# Mutational analysis of a minibinder against ApaG

The target is the protein ApaG from Betaproteobacteria, possibly represented here by a single domain.

Target sequence: MSNSPLTVQVEPRFLADQSSAGDGIYTFSYTITVTNTATVPMQLIARRWVINDASGHTQEVKGLGVIGQQPLLAPGESFRYTSGCRLQAPSGTMHGSYFVVSEEGERFDVPVPMFVLEADADGAAGTRVLH

The starting design is a helical minibinder of 83 residues: SLEEKKDKKLAKKIYRILFKVFARLLKLMREDDKKLKKMIKKVYKIIKFLIKIYSKSGDKYKHTISALTVFKEALEEVFPEYL

Predicted complex (target, then binder):
């Protein structure tokens, strides 16, 4: 395991108004804050996600950047963004990694530890989200 | 050393160029998969060729090779099916 130059905080949320249990559509957002804790600039190049739901479906998502950007983070700087996903079950998990490079040319694979996506009962905010 | 300083300057130029190239790849991901695939194949071939050329001089271009290698690995990670 390489030392990680970024810290990652994830805040998932169930989007009831974009979901339909009758249609098997469960929509979530996740707001991610990445912070450069290293002493040199770091650039986020790509992301990889593995998404599993309780019905047994697995998705793998790979792509350049996040939300159409490849953020360059100065030492101590943070970048916060929100993206989303859709499950066929009311619960699931996500984990993954960021492909990051320093301005000095060193590559880092920054893990995003597994976090839980779970649909709320009406009126319950984030009660089963684990980080 | 002057040689290492020249290598680091070249590596920095390579980073800037490849970041611009990758910004275009990012746009094509949202727009045109045929153009994306063509550009990925071309960029990958060029990067491999440059690594081969610079590697002939031993350690003289190690930082430039590192910069090229990072972007090569990014393409391999994200687009293995396009290569």
């Amino acid at each position: 395991m390489s030392n990680s130059p970024l810290t990652v905080q994830v805040e998932p949320r169930f989007l009831a108004d974009q979901s339909s249990a009758g249609d098997g559509i469960y929509t979530f957002s996740y707001t991610i804050t990445v912070t450069n804790t290293a002493t040199v600039p770091m650039q986020l190049i790509a992301r990889r996600w593995v998404i599993n739901d309780a019905s047994g479906h697995t998705q793998e998502v790979k792509g350049l950047g996040v939300i159409g950007q490849q953020p360059l983070l100065a030492p101590g700087e943070s970048f916060r963004y929100t993206s989303g996903c859709r499950l066929q079950a009311p619960s699931g998990t996500m984990h993954g990694s960021y492909f990051v490079v320093s301005e000095e040319g060193e590559r880092f694979d920054v893990p995003v530890p597994m976090f839980v996506l779970e649909a709320d009962a009406d009126g319950a905010a984030g009660t089963r989200v684990l980080h | 050393s002057l040689e290492e300083k020249k290598d680091k300057k070249l590596a920095k130029k390579i980073y800037r160029i490849l970041f611009k190239v990758f910004a275009r790849l990012l746009k094509l991901m949202r727009e045109d998969d045929k153009k994306l695939k063509k550009m990925i194949k071309k960029v990958y071939k060029i990067i491999k060729f440059l690594i081969k050329i610079y590697s002939k001089s031993g350690d003289k271009y190690k930082h430039t090779i590192s910069a090229l290698t990072v972007f090569k690995e990014a393409l391999e990670e994200v687009f293995p099916e396009y290569l």

The site on ApaG spans several β-strands and their adjoining loops. It combines hydrophobic side chains (I45, L64, F99, V101) with glycines (G63, G68, G105) and with polar or charged residues, including Q43, K62, E103, E106 and R107. The binder faces it mainly with helices 1 and 3.

Everything said here about binding, structures and outcomes alike, comes from computational prediction and not from measurement. Each mutant is made from the best design so far, called the current lead, and is compared with it.

## F22L

The F22L mutant is a far poorer predicted binder than the starting design, which remains the current lead. On helix 1 of the binder, F22 rests against target residues I45 and L64. With leucine there, the binder cannot be placed reliably on the target. Leucine is also hydrophobic, so the size or flat shape of the ring probably matters.

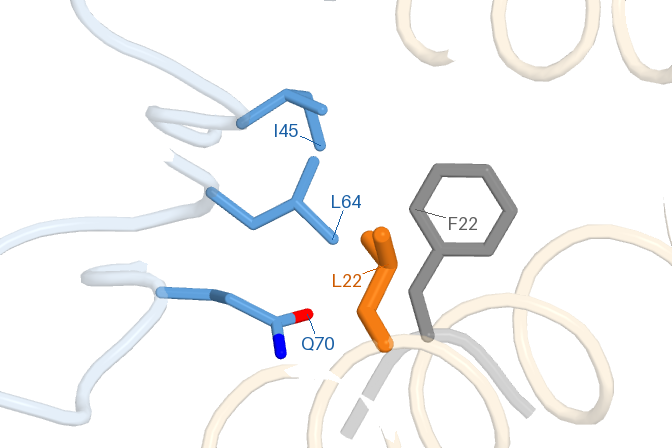
Close-up of F22L, with the old side chain in gray, the new one in orange and target residues I45, L64 and Q70 in blue. Throughout, dashed lines are the polar contacts of just the one model drawn; the text goes by what most predictions agree on, which may be fewer bonds.

## F19Q

F19Q yields a far better predicted binder and becomes the current lead. The original phenylalanine, on helix 1, lies against target Q43, I45 and V101. Glutamine gives up I45 and V101 but stays against Q43 and forms a hydrogen bond with it. Elsewhere, binder Y15 gains contact with target S102, and binder R16 forms a salt bridge with target E103. An amide may suit the polar Q43 better than a ring does, and the smaller side chain may let the helix settle differently.

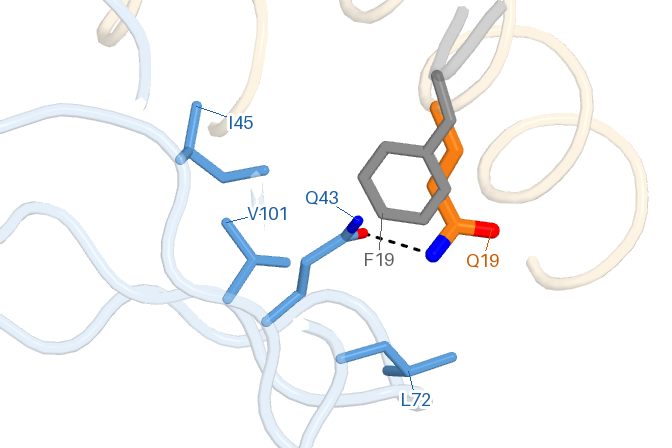
F19Q is shown with target residues Q43, I45, L72 and V101.

## E77F

With E77F, the design is neither a better nor a poorer predicted binder, and the mutation is not kept. E77, on helix 3, makes a backbone hydrogen bond with target K62 and a salt bridge with target R107. Phenylalanine instead lies against the target's A46, R47, R48 and F99. The new packing appears roughly to offset the lost polar interactions.

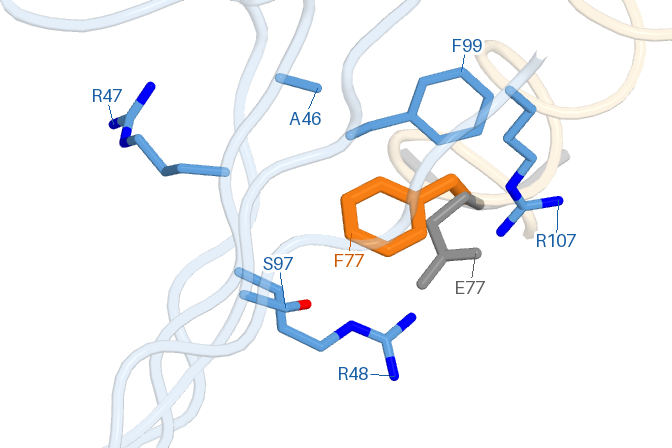
E77F is shown with target residues A46, R47, R48, S97, F99 and R107.

## F22V and M29Y

Combining F22V with M29Y gives a much poorer predicted binder, so neither is retained. In the current lead, F22 contacts target I45 and L64, while M29, further along helix 1, contacts target G63 and L64. The mutant has no dependable modelled complex. Given F22L, losing the ring could be enough to explain this, but the effect of M29Y cannot be separated.

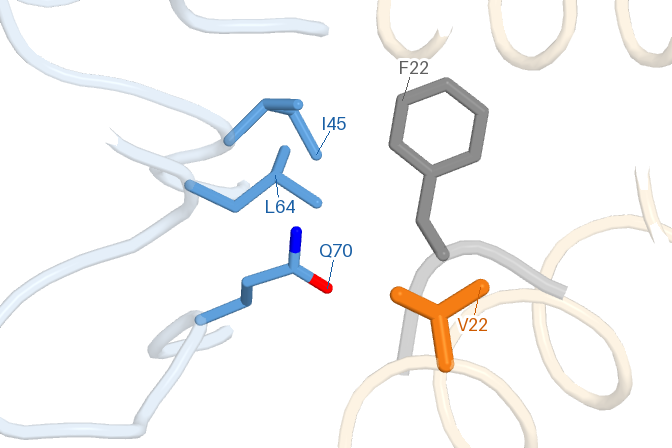
F22V is shown with target residues I45, L64 and Q70.

## Y15R

Y15R makes the design a poorer predicted binder, and tyrosine stays. On helix 1, Y15 lies against target V101, S102 and E103. Arginine reaches E104 and G105 instead and hydrogen bonds to the backbone of E103. Packing is also lost between binder Q19 and target Q43, and between binder V70 and target V101. A positive charge might seem suited to this acidic loop, but it apparently cannot replace the broad face of the ring.

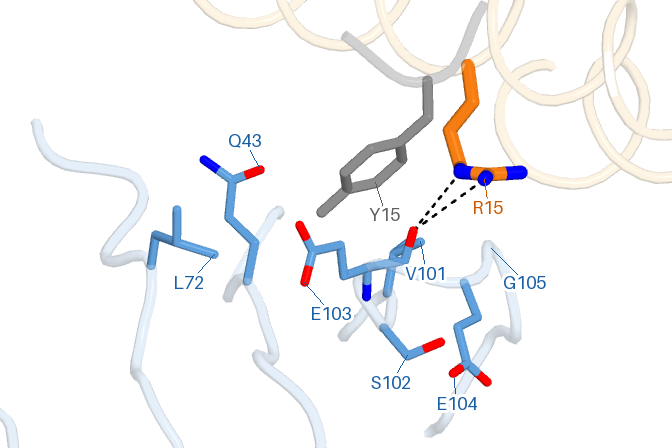
Y15R is shown with target residues Q43, L72, V101, S102, E103, E104 and G105.

## Y15K and L25I

The double mutant carrying Y15K and L25I is a far poorer predicted binder and is set aside. Both positions are on helix 1, where Y15 contacts target V101, S102 and E103 and L25 only grazes target L64. The mutant's position on the target is too uncertain to assign contacts. Loss of the tyrosine is a plausible cause, although β-branched isoleucine is also less favorable in a helix than leucine.

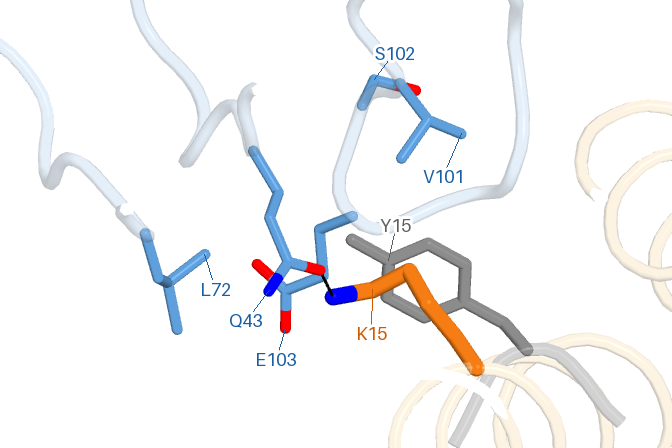
Y15K is shown with target residues Q43, L72, V101, S102 and E103.

## L25W

A much poorer predicted binder results from L25W, leaving the current lead unchanged. Binder L25 makes only marginal contact with target L64, yet with tryptophan no reliable complex emerges. So slight a contact does not explain the result, but there may be no room for a bulky indole here.

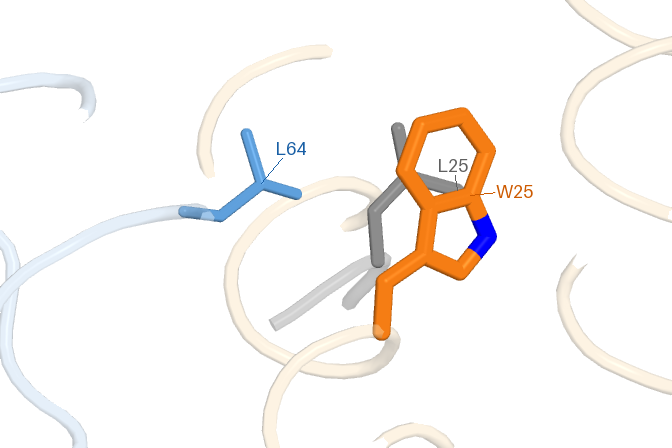
L25W is shown with target residue L64.

## E73W

E73W produces a far poorer predicted binder and is dropped. On helix 3, E73 lies against target F99 and forms a salt bridge with target R107. The prediction offers no trustworthy placement for the mutant. Tryptophan cannot form the salt bridge, and its bulk may be a further obstacle.

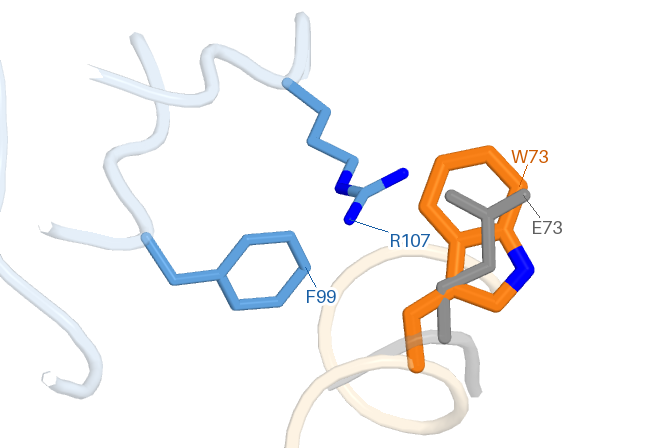
E73W is shown with target residues F99 and R107.

## F79N

The F79N mutant is a much poorer predicted binder, so F79 is kept. This phenylalanine sits in the loop after helix 3 and leans on target L64. Asparagine scarcely reaches that leucine, and binder Y15 also loses its contact with target S102. A small polar side chain probably leaves the hydrophobic L64 poorly covered.

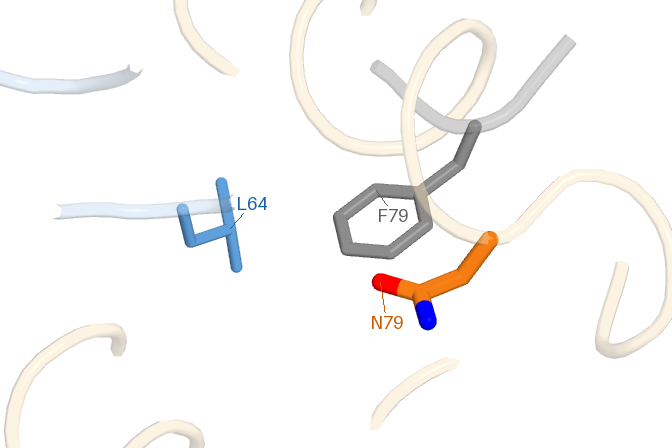
F79N is shown with target residue L64.

## E73L

With E73L, the design is a far poorer predicted binder, and the current lead stands. Binder E73 touches target F99 and pairs with target R107, whereas the leucine mutant cannot be positioned with any certainty. Leucine is much smaller than tryptophan and fares similarly, which points to the lost negative charge as the shared cause.

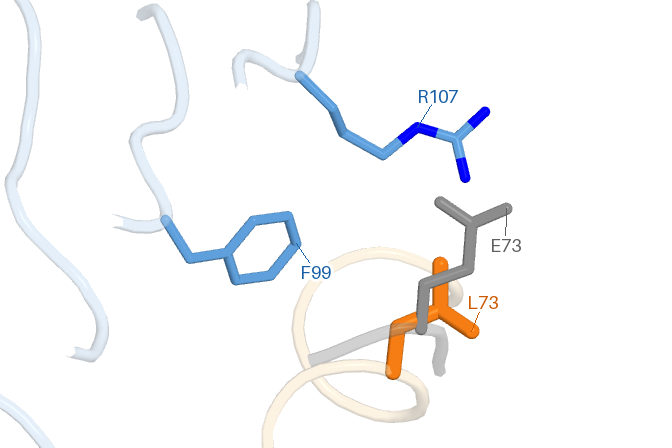
E73L is shown with target residues F99 and R107.

## F79T

F79T gives a far poorer predicted binder and is not carried forward. Unlike F79, which meets target L64 from the binder's terminal loop, threonine makes no consistent contact with the target. Binder M29 also loses touch with target G63. Together with F79N, this suggests that the position needs a large hydrophobic side chain.

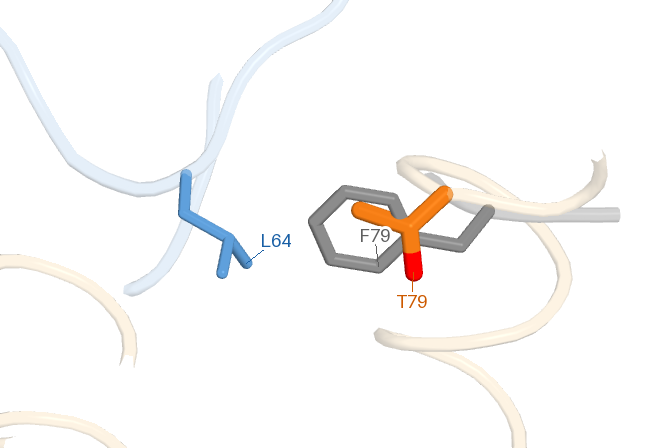
F79T is shown with target residue L64.

## F22T

Introducing F22T makes a much poorer predicted binder, and the mutation is discarded. Threonine is short and polar, a poor match for the target I45 and L64 side chains that F22 covers, and no credible bound arrangement is found. As with leucine and valine at this position, the missing aromatic ring is the likely problem.

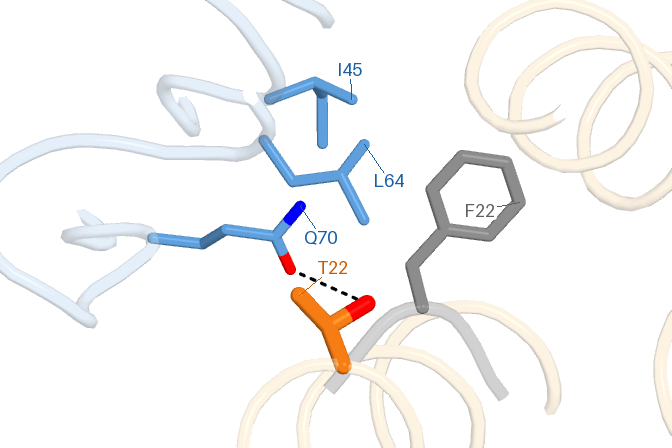
F22T is shown with target residues I45, L64 and Q70.

## M29Q

The M29Q mutant is a better predicted binder and becomes the current lead, which now carries F19Q and M29Q. From helix 1, glutamine preserves methionine's contacts with target G63 and L64 and adds a hydrogen bond to the L64 backbone. The salt bridge between binder R16 and target E103 is lost. The gain plausibly comes from a side chain of similar length whose amide can also engage the target's main chain.

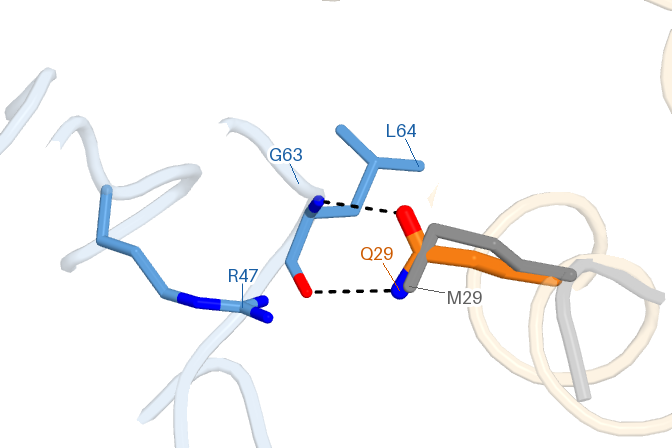
M29Q is shown with target residues R47, G63 and L64.

## E77F in the M29Q background

On this background, E77F gives a comparable predicted binder and is not adopted. Binder E77 here touches target F99, in addition to its backbone hydrogen bond with K62 and its salt bridge with R107. Phenylalanine again lies against the target's A46, R47, R48 and F99, and the salt bridge from binder R16 to target E103 returns. The two sets of interactions seem to be of similar value.

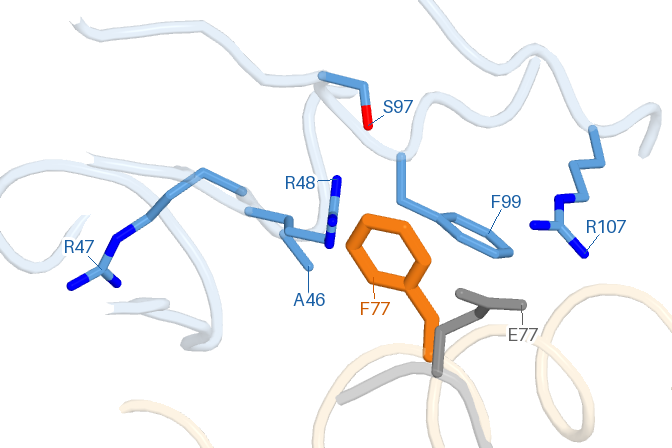
E77F is shown with target residues A46, R47, R48, S97, F99 and R107.

## F49K

F49K leaves the design about as good a predicted binder as before, and the current lead keeps F49. The position is on helix 2, where neither phenylalanine nor lysine makes lasting contact with the target. That probably explains why so large a change in chemistry has so little effect.

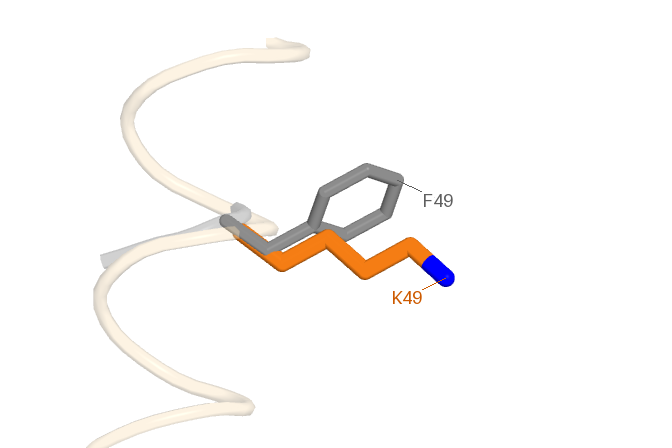
F49K is shown with no target residue close enough to be drawn.

## V78W

The V78W mutant is a far poorer predicted binder, so valine stays. At the end of helix 3, V78 sits against target G63. Tryptophan instead spreads over target A46, R47, R48, K62 and F99, while binder E73 loses its contact with F99. The indole touches more of the target, but it may do so by crowding its neighbors and disturbing the seating of the helix.

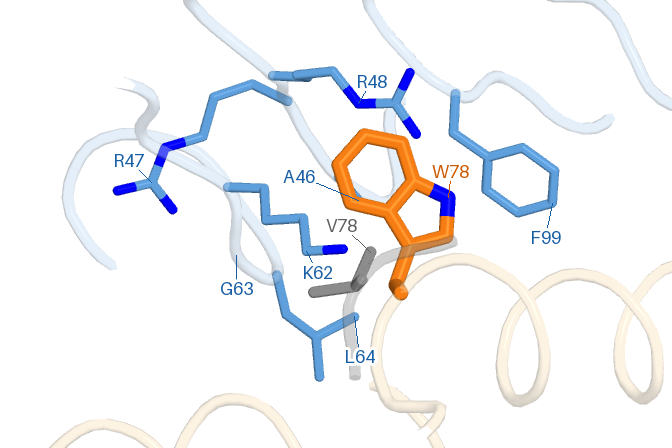
V78W is shown with target residues A46, R47, R48, K62, G63, L64 and F99.

## S66K and A67V

Together, S66K and A67V make a better predicted binder, and both enter the current lead. The original residues, on helix 3, only brush target G105. K66 lies along target G105 and E106 and forms a salt bridge with E106, while V67 makes just glancing contact with target E103, E104 and G105. Binder V70 gains contact with G105, and binder Y15 exchanges its contact with target V101 for a hydrogen bond to target Q43. The new charge pair is a plausible contributor, but neither mutation is tested alone, so the gain belongs to the two together.

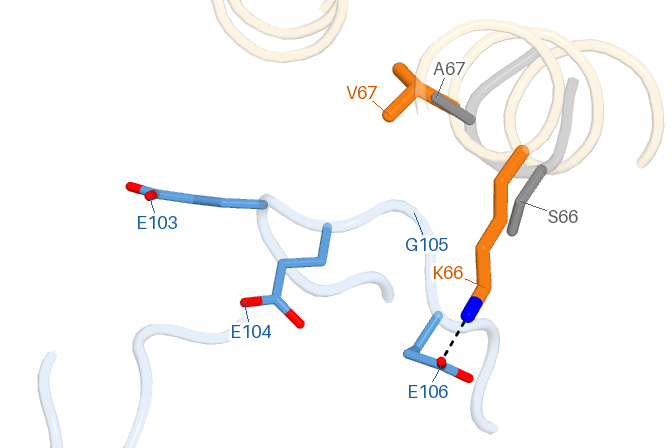
S66K and A67V are shown with target residues E103, E104, G105 and E106.

## The design carrying F19Q, M29Q, S66K and A67V

The best design overall carries these four mutations. It is a far better predicted binder than the starting design, and its interface is modelled with confidence.

Final sequence: SLEEKKDKKLAKKIYRILQKVFARLLKLQREDDKKLKKMIKKVYKIIKFLIKIYSKSGDKYKHTIKVLTVFKEALEEVFPEYL

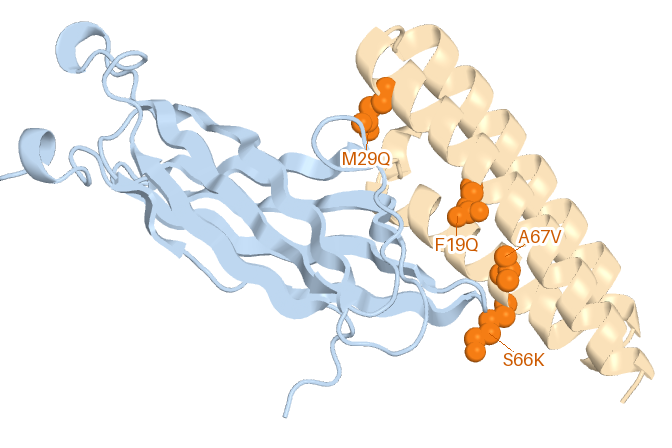
The whole final complex is shown with the target in pale blue, the binder in pale orange and the side chains that differ from the start as orange spheres.

## What ApaG wants from a binder

The predictions favor hydrophobic cover around target L64, supplied by binder F22, which also reaches target I45, and by binder F79. Binder L26 contacts target L64 and the G68 to Q70 loop, and binder V70 and A74 lie against target F99, although these three positions are untested. A compact valine at binder position 78 fits against target G63 and L64.

Around these contacts, the predictions favor polar side chains with specific partners. Glutamine at binder position 19 bonds to target Q43, glutamine at 29 bonds to the target L64 backbone, and glutamate at 73 pairs with target R107. Tyrosine is preferred at 15, beside target Q43, S102 and E103. Lysine at 66, which pairs with target E106, is favored in combination with valine at 67. Position 77 accepts either glutamate or phenylalanine, and position 49, away from the interface, tolerates lysine.

The predictions disfavor smaller, nonaromatic side chains at binder position 22, small polar ones at 79, hydrophobic replacements for E73 and a positive charge in place of Y15. They also disfavor tryptophan at 25 and at 78, even though at 78 it reaches more of the target.